# Designing a minibinder for a PilZ domain protein

The target is a PilZ domain-containing protein from Elstera cyanobacteriorum.

Target sequence: MAFSQRATRRYAGTANTPYNRHDKRYRDPVLRLDIGGRLYDTEDWGLGGFRVAGFRAPFTVGDHIDGIILNDTGSPAGRFTVQLVSTGGADTPARFRFHQLSDAAFELLQGYVLRPQ

Starting binder: MRYEYEFVEEIRRELRRIWRRFNNGGDREAARDELRRLAERVIRFLGEEGLFEENEEFSRILEELRERGGSIYEIMEAILEAIKILMRRMRR

All structures and changes in binding here come from computer prediction, not laboratory measurement.

## The target helix from Glu107 to Leu114

What does R16A do in the binder's first helix? It is predicted to impair binding. Arg16 lies against the target's Glu107 and forms a salt bridge with it, which alanine cannot do. Losing that charge pair may be the cause, but the variant cannot be placed reliably on the target.

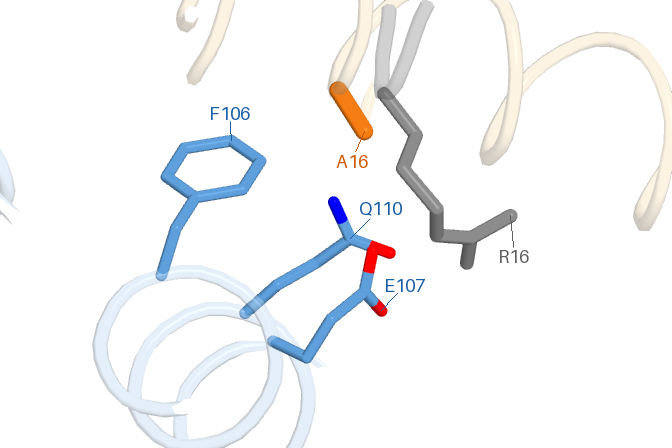
R16A near the target's Phe106, Glu107 and Gln110, with the old side chain gray, the new one orange and target residues blue. The close-ups each come from a single predicted structure, whose polar contacts are dashed; some don't hold up in repeat predictions, and the text doesn't count them.

How does L80I fare in helix 4? It is far inferior by the score. Leu80 nestles against the target's Gln110, Val113 and Leu114. Isoleucine is just as hydrophobic but branches closer to the backbone, which may spoil the fit. That remains an inference, since the variant's position on the target is uncertain.

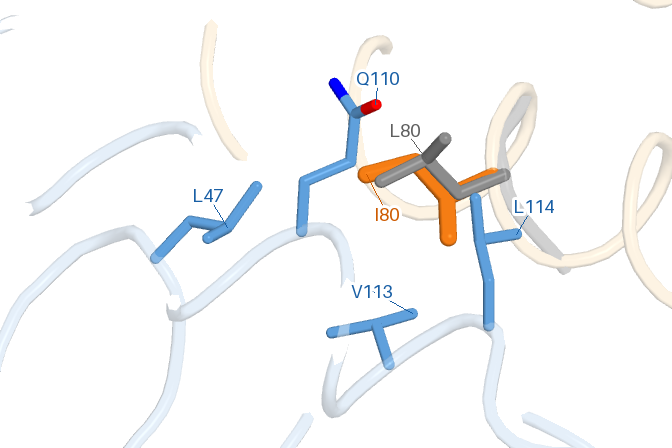
L80I, laid onto the earlier design's pose, with the target's Leu47, Gln110, Val113 and Leu114.

## The loop around Asp23

What about E74I, also in helix 4? The modelled interaction gets weaker. Glu74 holds a negative charge near the target's Asp23, and isoleucine removes that likely repulsion. A branched, greasy side chain may be a poor neighbor for an aspartate too, though no dependable binding pose emerges to show this.

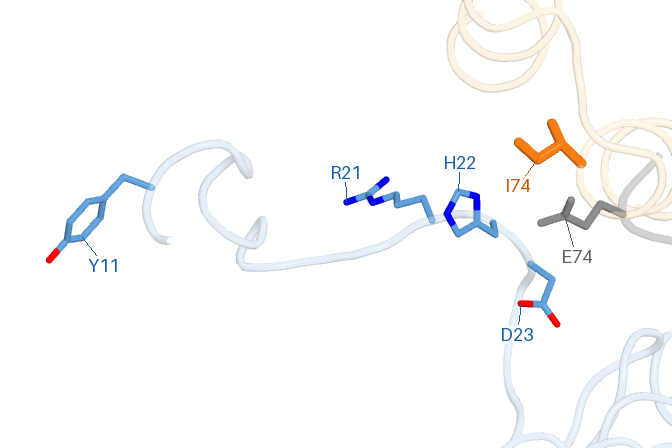
E74I beside the target's Arg21, His22 and Asp23.

And E77W, one turn along? Predicted binding stays about the same, so the starting design remains the incumbent. Glu77 rests on the target's Lys24, Gly46 and Leu47 and hydrogen-bonds to the Leu47 backbone. Tryptophan keeps only the packing against Leu47. Elsewhere, the binder's Glu81 leaves Lys24 while its Arg28 gains a hydrogen bond to the target's His99 backbone, perhaps offsetting the losses.

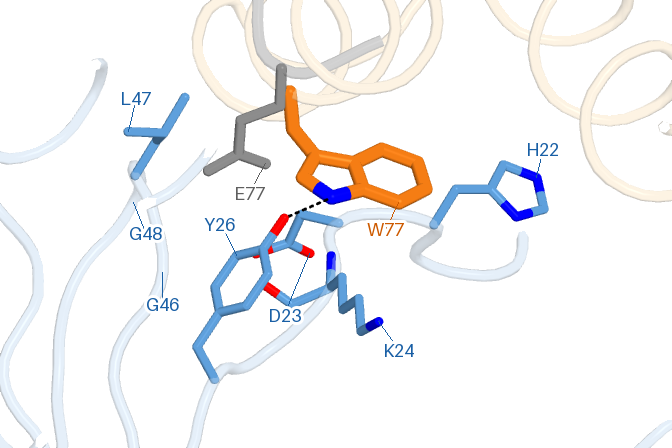
E77W among the target's Asp23, Lys24, Gly46 and Leu47.

What happens with E74S? It is predicted to improve binding, and this variant becomes the incumbent. Serine sits against the target's Asp23 without glutamate's like charge. The binder shifts: its Met76 moves from the target's Phe106 to Leu47, and its Lys84 gains a hydrogen bond to the Arg115 backbone. Since isoleucine also removes the charge, the benefit probably depends on serine being small and polar as well.

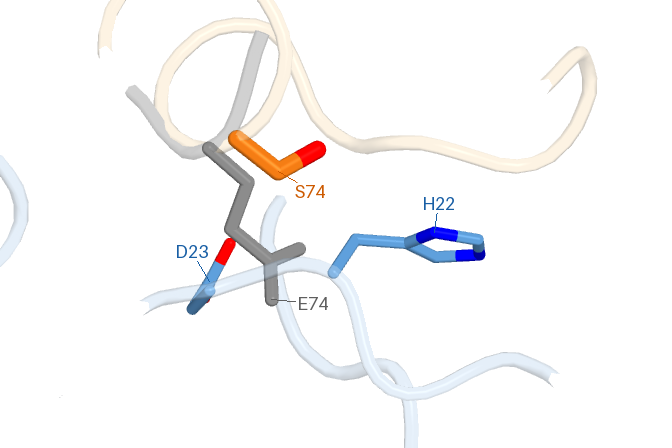
E74S, with the old binder laid onto the new pose, beside the target's His22 and Asp23.

How does E81Q play out, further along helix 4? The variant is inferior by the score. Glu81 lies against the target's Lys24 and hydrogen-bonds to Tyr26, whereas the neutral glutamine only grazes Tyr26 and Val113. As the pose shifts, the binder's Glu77 picks up a hydrogen bond to Tyr26 but loses those to the backbones of Lys24 and Leu47. The acid at 81 may help hold this stretch in place.

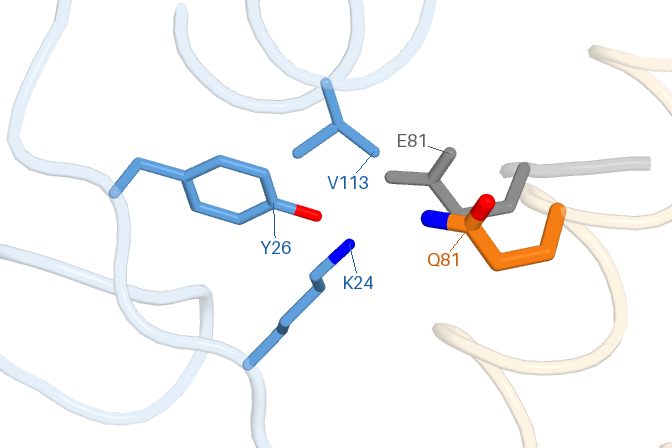
E81Q with the target's Lys24, Tyr26 and Val113.

## Leu101, Phe106 and the Leu47 loop

Back in helix 1, what does W19N do? The modelled interaction gets much stronger, giving a new incumbent, E74S+W19N. Trp19 lies against the target's Leu101 and Phe106. Asparagine keeps the Phe106 contact and adds a hydrogen bond to the Leu101 backbone.

The binder also resettles. Its Leu15 reaches Phe106, its Phe22 meets Gln100, and its Asn23 hydrogen-bonds to Gln100, while Tyr73 leaves the target's Gly48 and Met76 leaves Leu47. A plausible reading is that the bulky ring holds helix 1 away from partners that a smaller residue lets it reach.

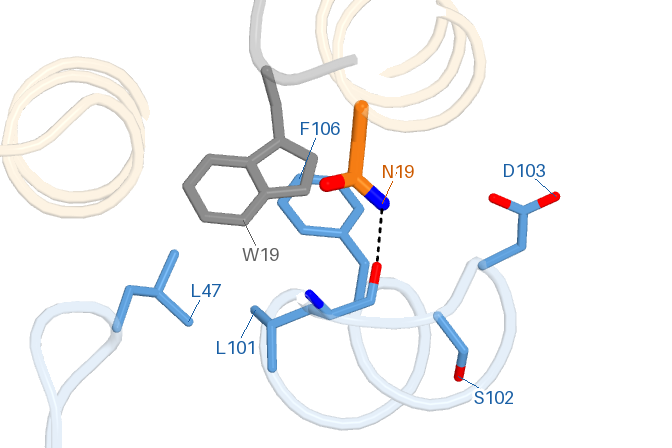
W19N near the target's Leu101, Asp103 and Phe106.

What comes of reversing a charge with E77K? It is predicted to impair binding severely. Although Glu77 sits near the target's negative Asp23, it also packs against Asp23, Lys24 and Leu47 and hydrogen-bonds to the backbones of the last two. Lysine retains only a contact with Lys24, itself positive. In helix 1, Asn19 loses its bond to Leu101 and Asn23 its bond to Gln100.

Tryptophan gives up a backbone bond here at no clear cost, albeit in the starting design. The damage may therefore also reflect the positive charge, the lost Leu47 packing or the changed pose.

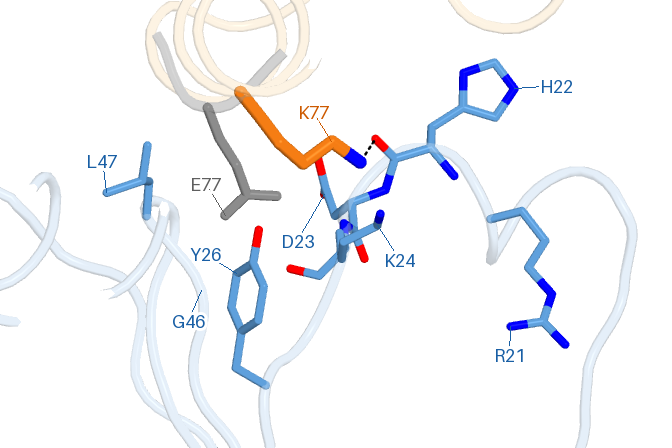
E77K among the target's Asp23, Lys24, Tyr26 and Leu47.

What does R16A do in the current incumbent? This time the score is essentially unchanged. Arg16 now touches the target's Phe106 as well as pairing with Glu107, and alanine keeps only the Phe106 contact. The same mutation is a setback in the starting design, so the new helix 1 contacts may have made the salt bridge dispensable.

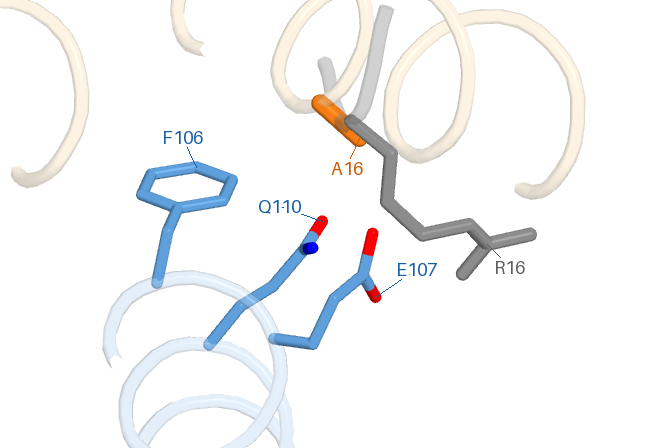
R16A in the E74S+W19N design, with the target's Phe106, Glu107 and Gln110.

## Around His22 and Leu114

How does L65F fare in helix 3? The modelled interaction holds roughly level, and the incumbent stays. Leu65 rests on the target's His22, while the larger phenylalanine meets the target's Asn20 instead. The binder's Asn23 also loses touch with Gln100. Swapping one packing partner for another seems to bring no net gain.

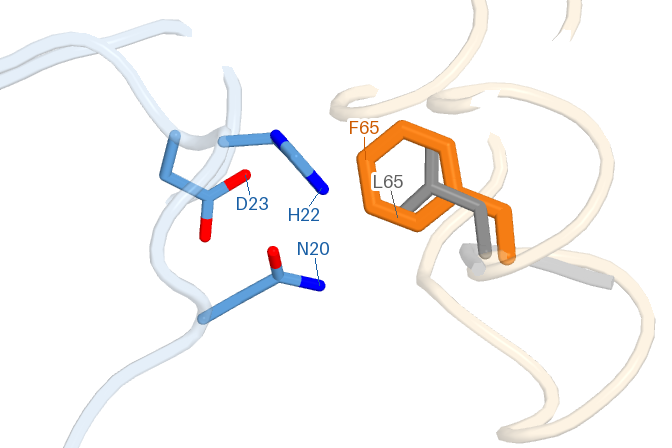
L65F beside the target's Asn20, His22 and Asp23.

And R12Y, in helix 1? It is predicted to impair binding. Arg12 hydrogen-bonds to the target's Gln110 and lies along Gln110 and Leu114. Tyrosine keeps the packing but not the bond. The pose shifts, separating the binder's Met87 from Leu114 and its Arg91 from Pro116. Arginine's flexible reach and polar tip may suit this spot better than a rigid ring.

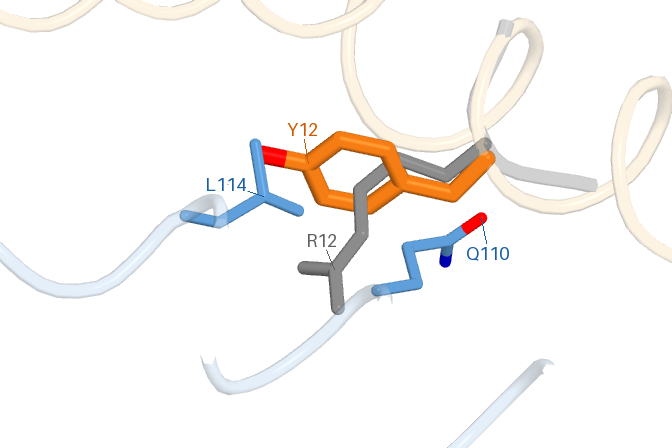
R12Y, with the old binder laid onto the new pose, beside the target's Gln110 and Leu114.

What does E64S change in helix 3? Very little, by the score. Glu64 leans on the target's His22 and hydrogen-bonds to it, while the shorter serine hardly reaches it. The binder's Glu77 also loses its packing against Lys24. The bond to His22 appears to contribute little.

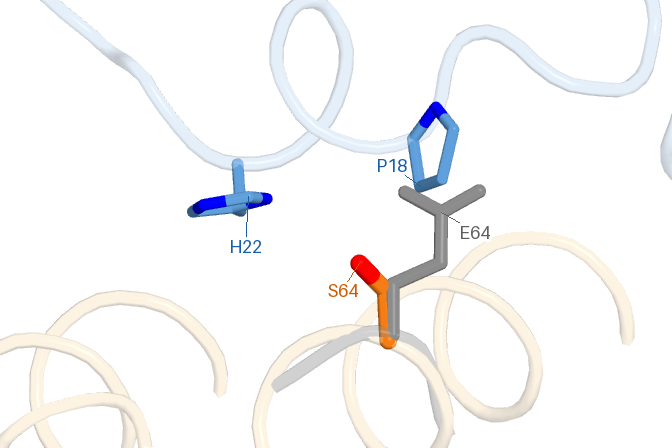
E64S, with the old binder laid onto the new pose, near the target's Pro18 and His22.

What about K84D in helix 4? The modelled interaction weakens. Lys84 hydrogen-bonds to the backbones of the target's Val113 and Arg115 and touches Leu114. Aspartate keeps just the Leu114 contact, and the binder shifts so that its Glu77 slips off Lys24. Backbone carbonyls at the end of a helix generally welcome a positive hydrogen-bond donor, which probably explains why a short acid is a poor substitute.

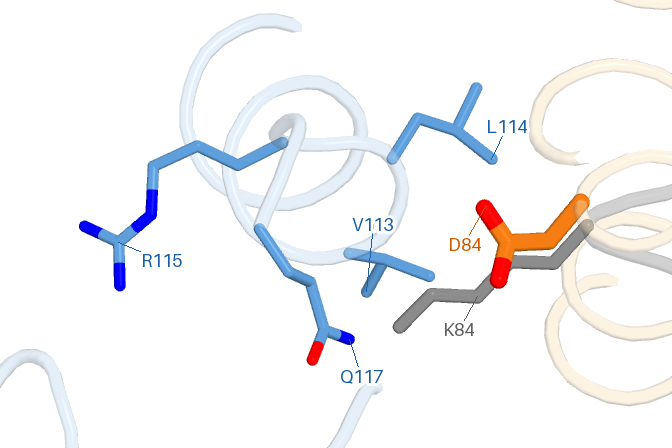
K84D with the target's Val113, Leu114, Arg115 and Gln117.

## His99, the Asn20 to Tyr26 stretch and Pro116

How does R28P fare in helix 2? Predicted binding is about the same. Arg28 only brushes the target's His99, and proline makes no lasting contact. The binder's Asn23 lets go of Gln100 and Asp103 without a clear penalty. Proline can disrupt a helix, and with no gain the mutation is not kept.

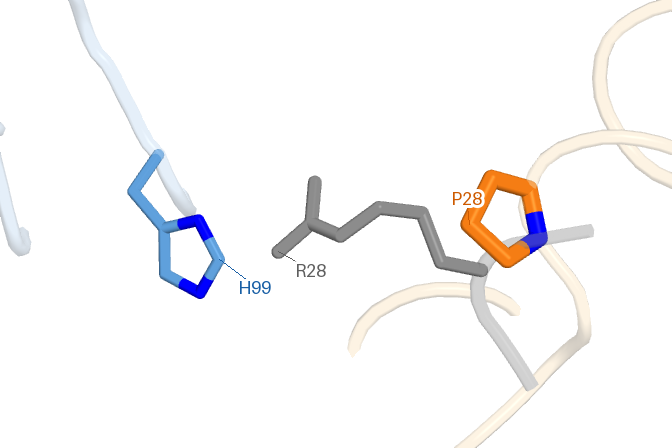
R28P near the target's His99.

What follows from E81D, which shortens the side chain but keeps its charge? The variant is inferior by the score. Aspartate still meets the target's Lys24 but lacks glutamate's hydrogen bond to Tyr26, and the binder's Arg91 loses contact with Pro116. Together with E81Q, this suggests that position 81 needs both the charge and the length of glutamate.

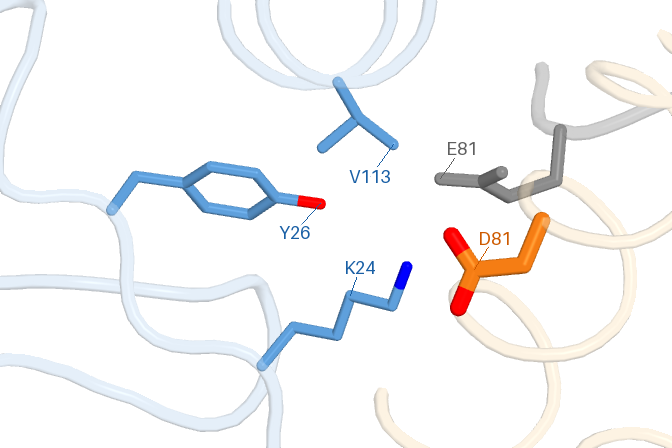
E81D with the target's Lys24, Tyr26 and Val113.

What does R68Q do in helix 3? The modelled interaction hardly changes. Arg68 forms a salt bridge with the target's Asp23, whereas glutamine merely skims the target's Asn20 and Arg21. The binder's Asn23 again parts from Gln100. The salt bridge seems dispensable, perhaps because exposed charges are already well served by water.

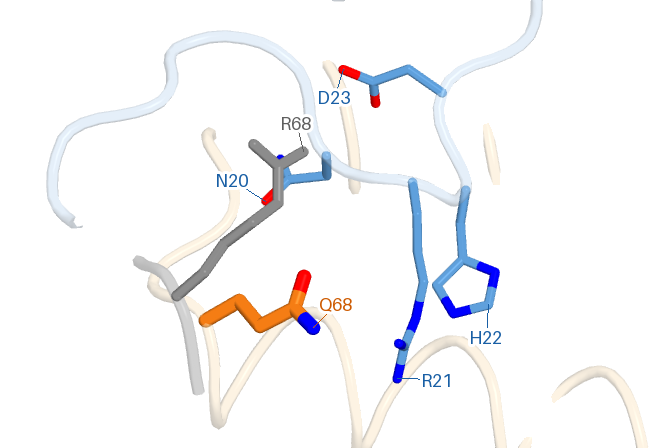
R68Q near the target's Asn20, Arg21, His22 and Asp23.

And R60L, earlier in the same helix? It comes out about level by the score. Neither arginine nor leucine keeps up a contact with the target, so trading charge for hydrophobic surface probably has little to act on.

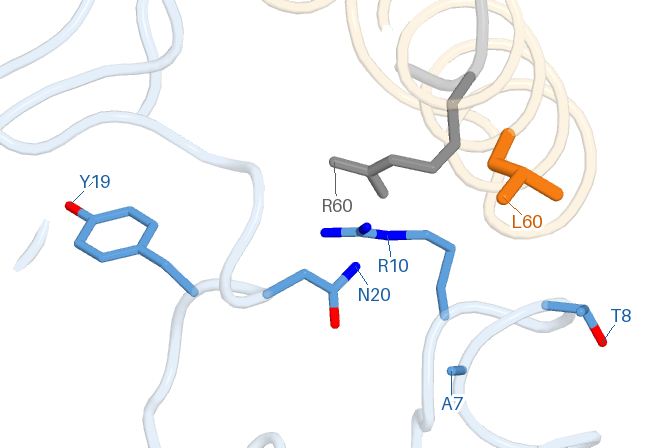
R60L with the target's Thr8, Arg10, Tyr19 and Asn20.

How does R91L fare in the binder's tail? Predicted binding is much the same. Arg91 rests against the target's Pro116, and leucine finds no consistent partner. That contact appears optional, so its loss is unlikely to explain the results for R12Y and E81D.

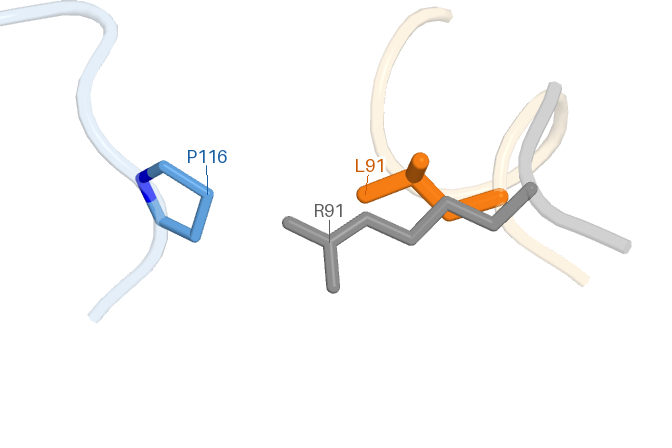
R91L near the target's Pro116.

## What the target wants

The best design is E74S+W19N. It is far superior to the start by the score, and its interface is predicted with confidence.

Final binder: MRYEYEFVEEIRRELRRINRRFNNGGDREAARDELRRLAERVIRFLGEEGLFEENEEFSRILEELRERGGSIYSIMEAILEAIKILMRRMRR

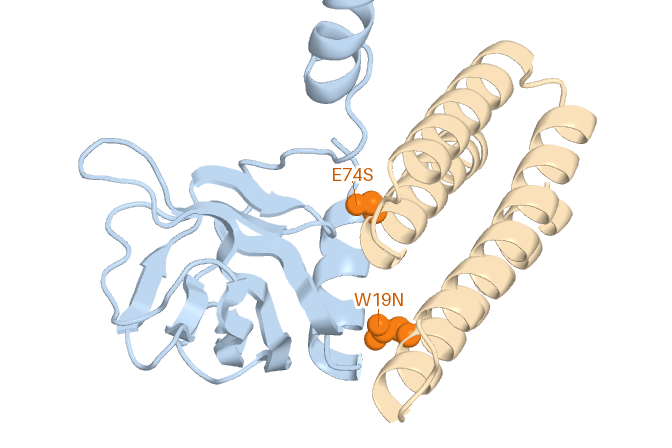
The final complex, with the target pale blue, the binder pale orange and the side chains that differ from the start as orange spheres.

The predictions favor an interface carried by binder helices 1 and 4, with several side chains bonding to the target's backbone. In helix 1, they prefer asparagine to tryptophan at 19, where it bonds to the target's Leu101 and touches Phe106. They also favor arginine at 12, bonding to Gln110.

In helix 4, they favor a small polar residue at 74, where serine hydrogen-bonds to the target's Asp23 in the final design. Glutamate suits 77, against the Lys24 and Leu47 backbones, and 81, reaching Lys24 and Tyr26. Position 80 prefers leucine against Val113 and Leu114, and 84 a long positive donor for the Val113 and Arg115 backbones.

The choices that fare worse in the predictions are tyrosine at 12, glutamate or isoleucine at 74, glutamine or aspartate at 81, aspartate at 84, and especially lysine at 77 and isoleucine at 80. With Ser74 and Asn19 in place, binder positions 16, 28, 60, 64, 65, 68 and 91 each tolerate the one substitution tried, even where it removes a salt bridge.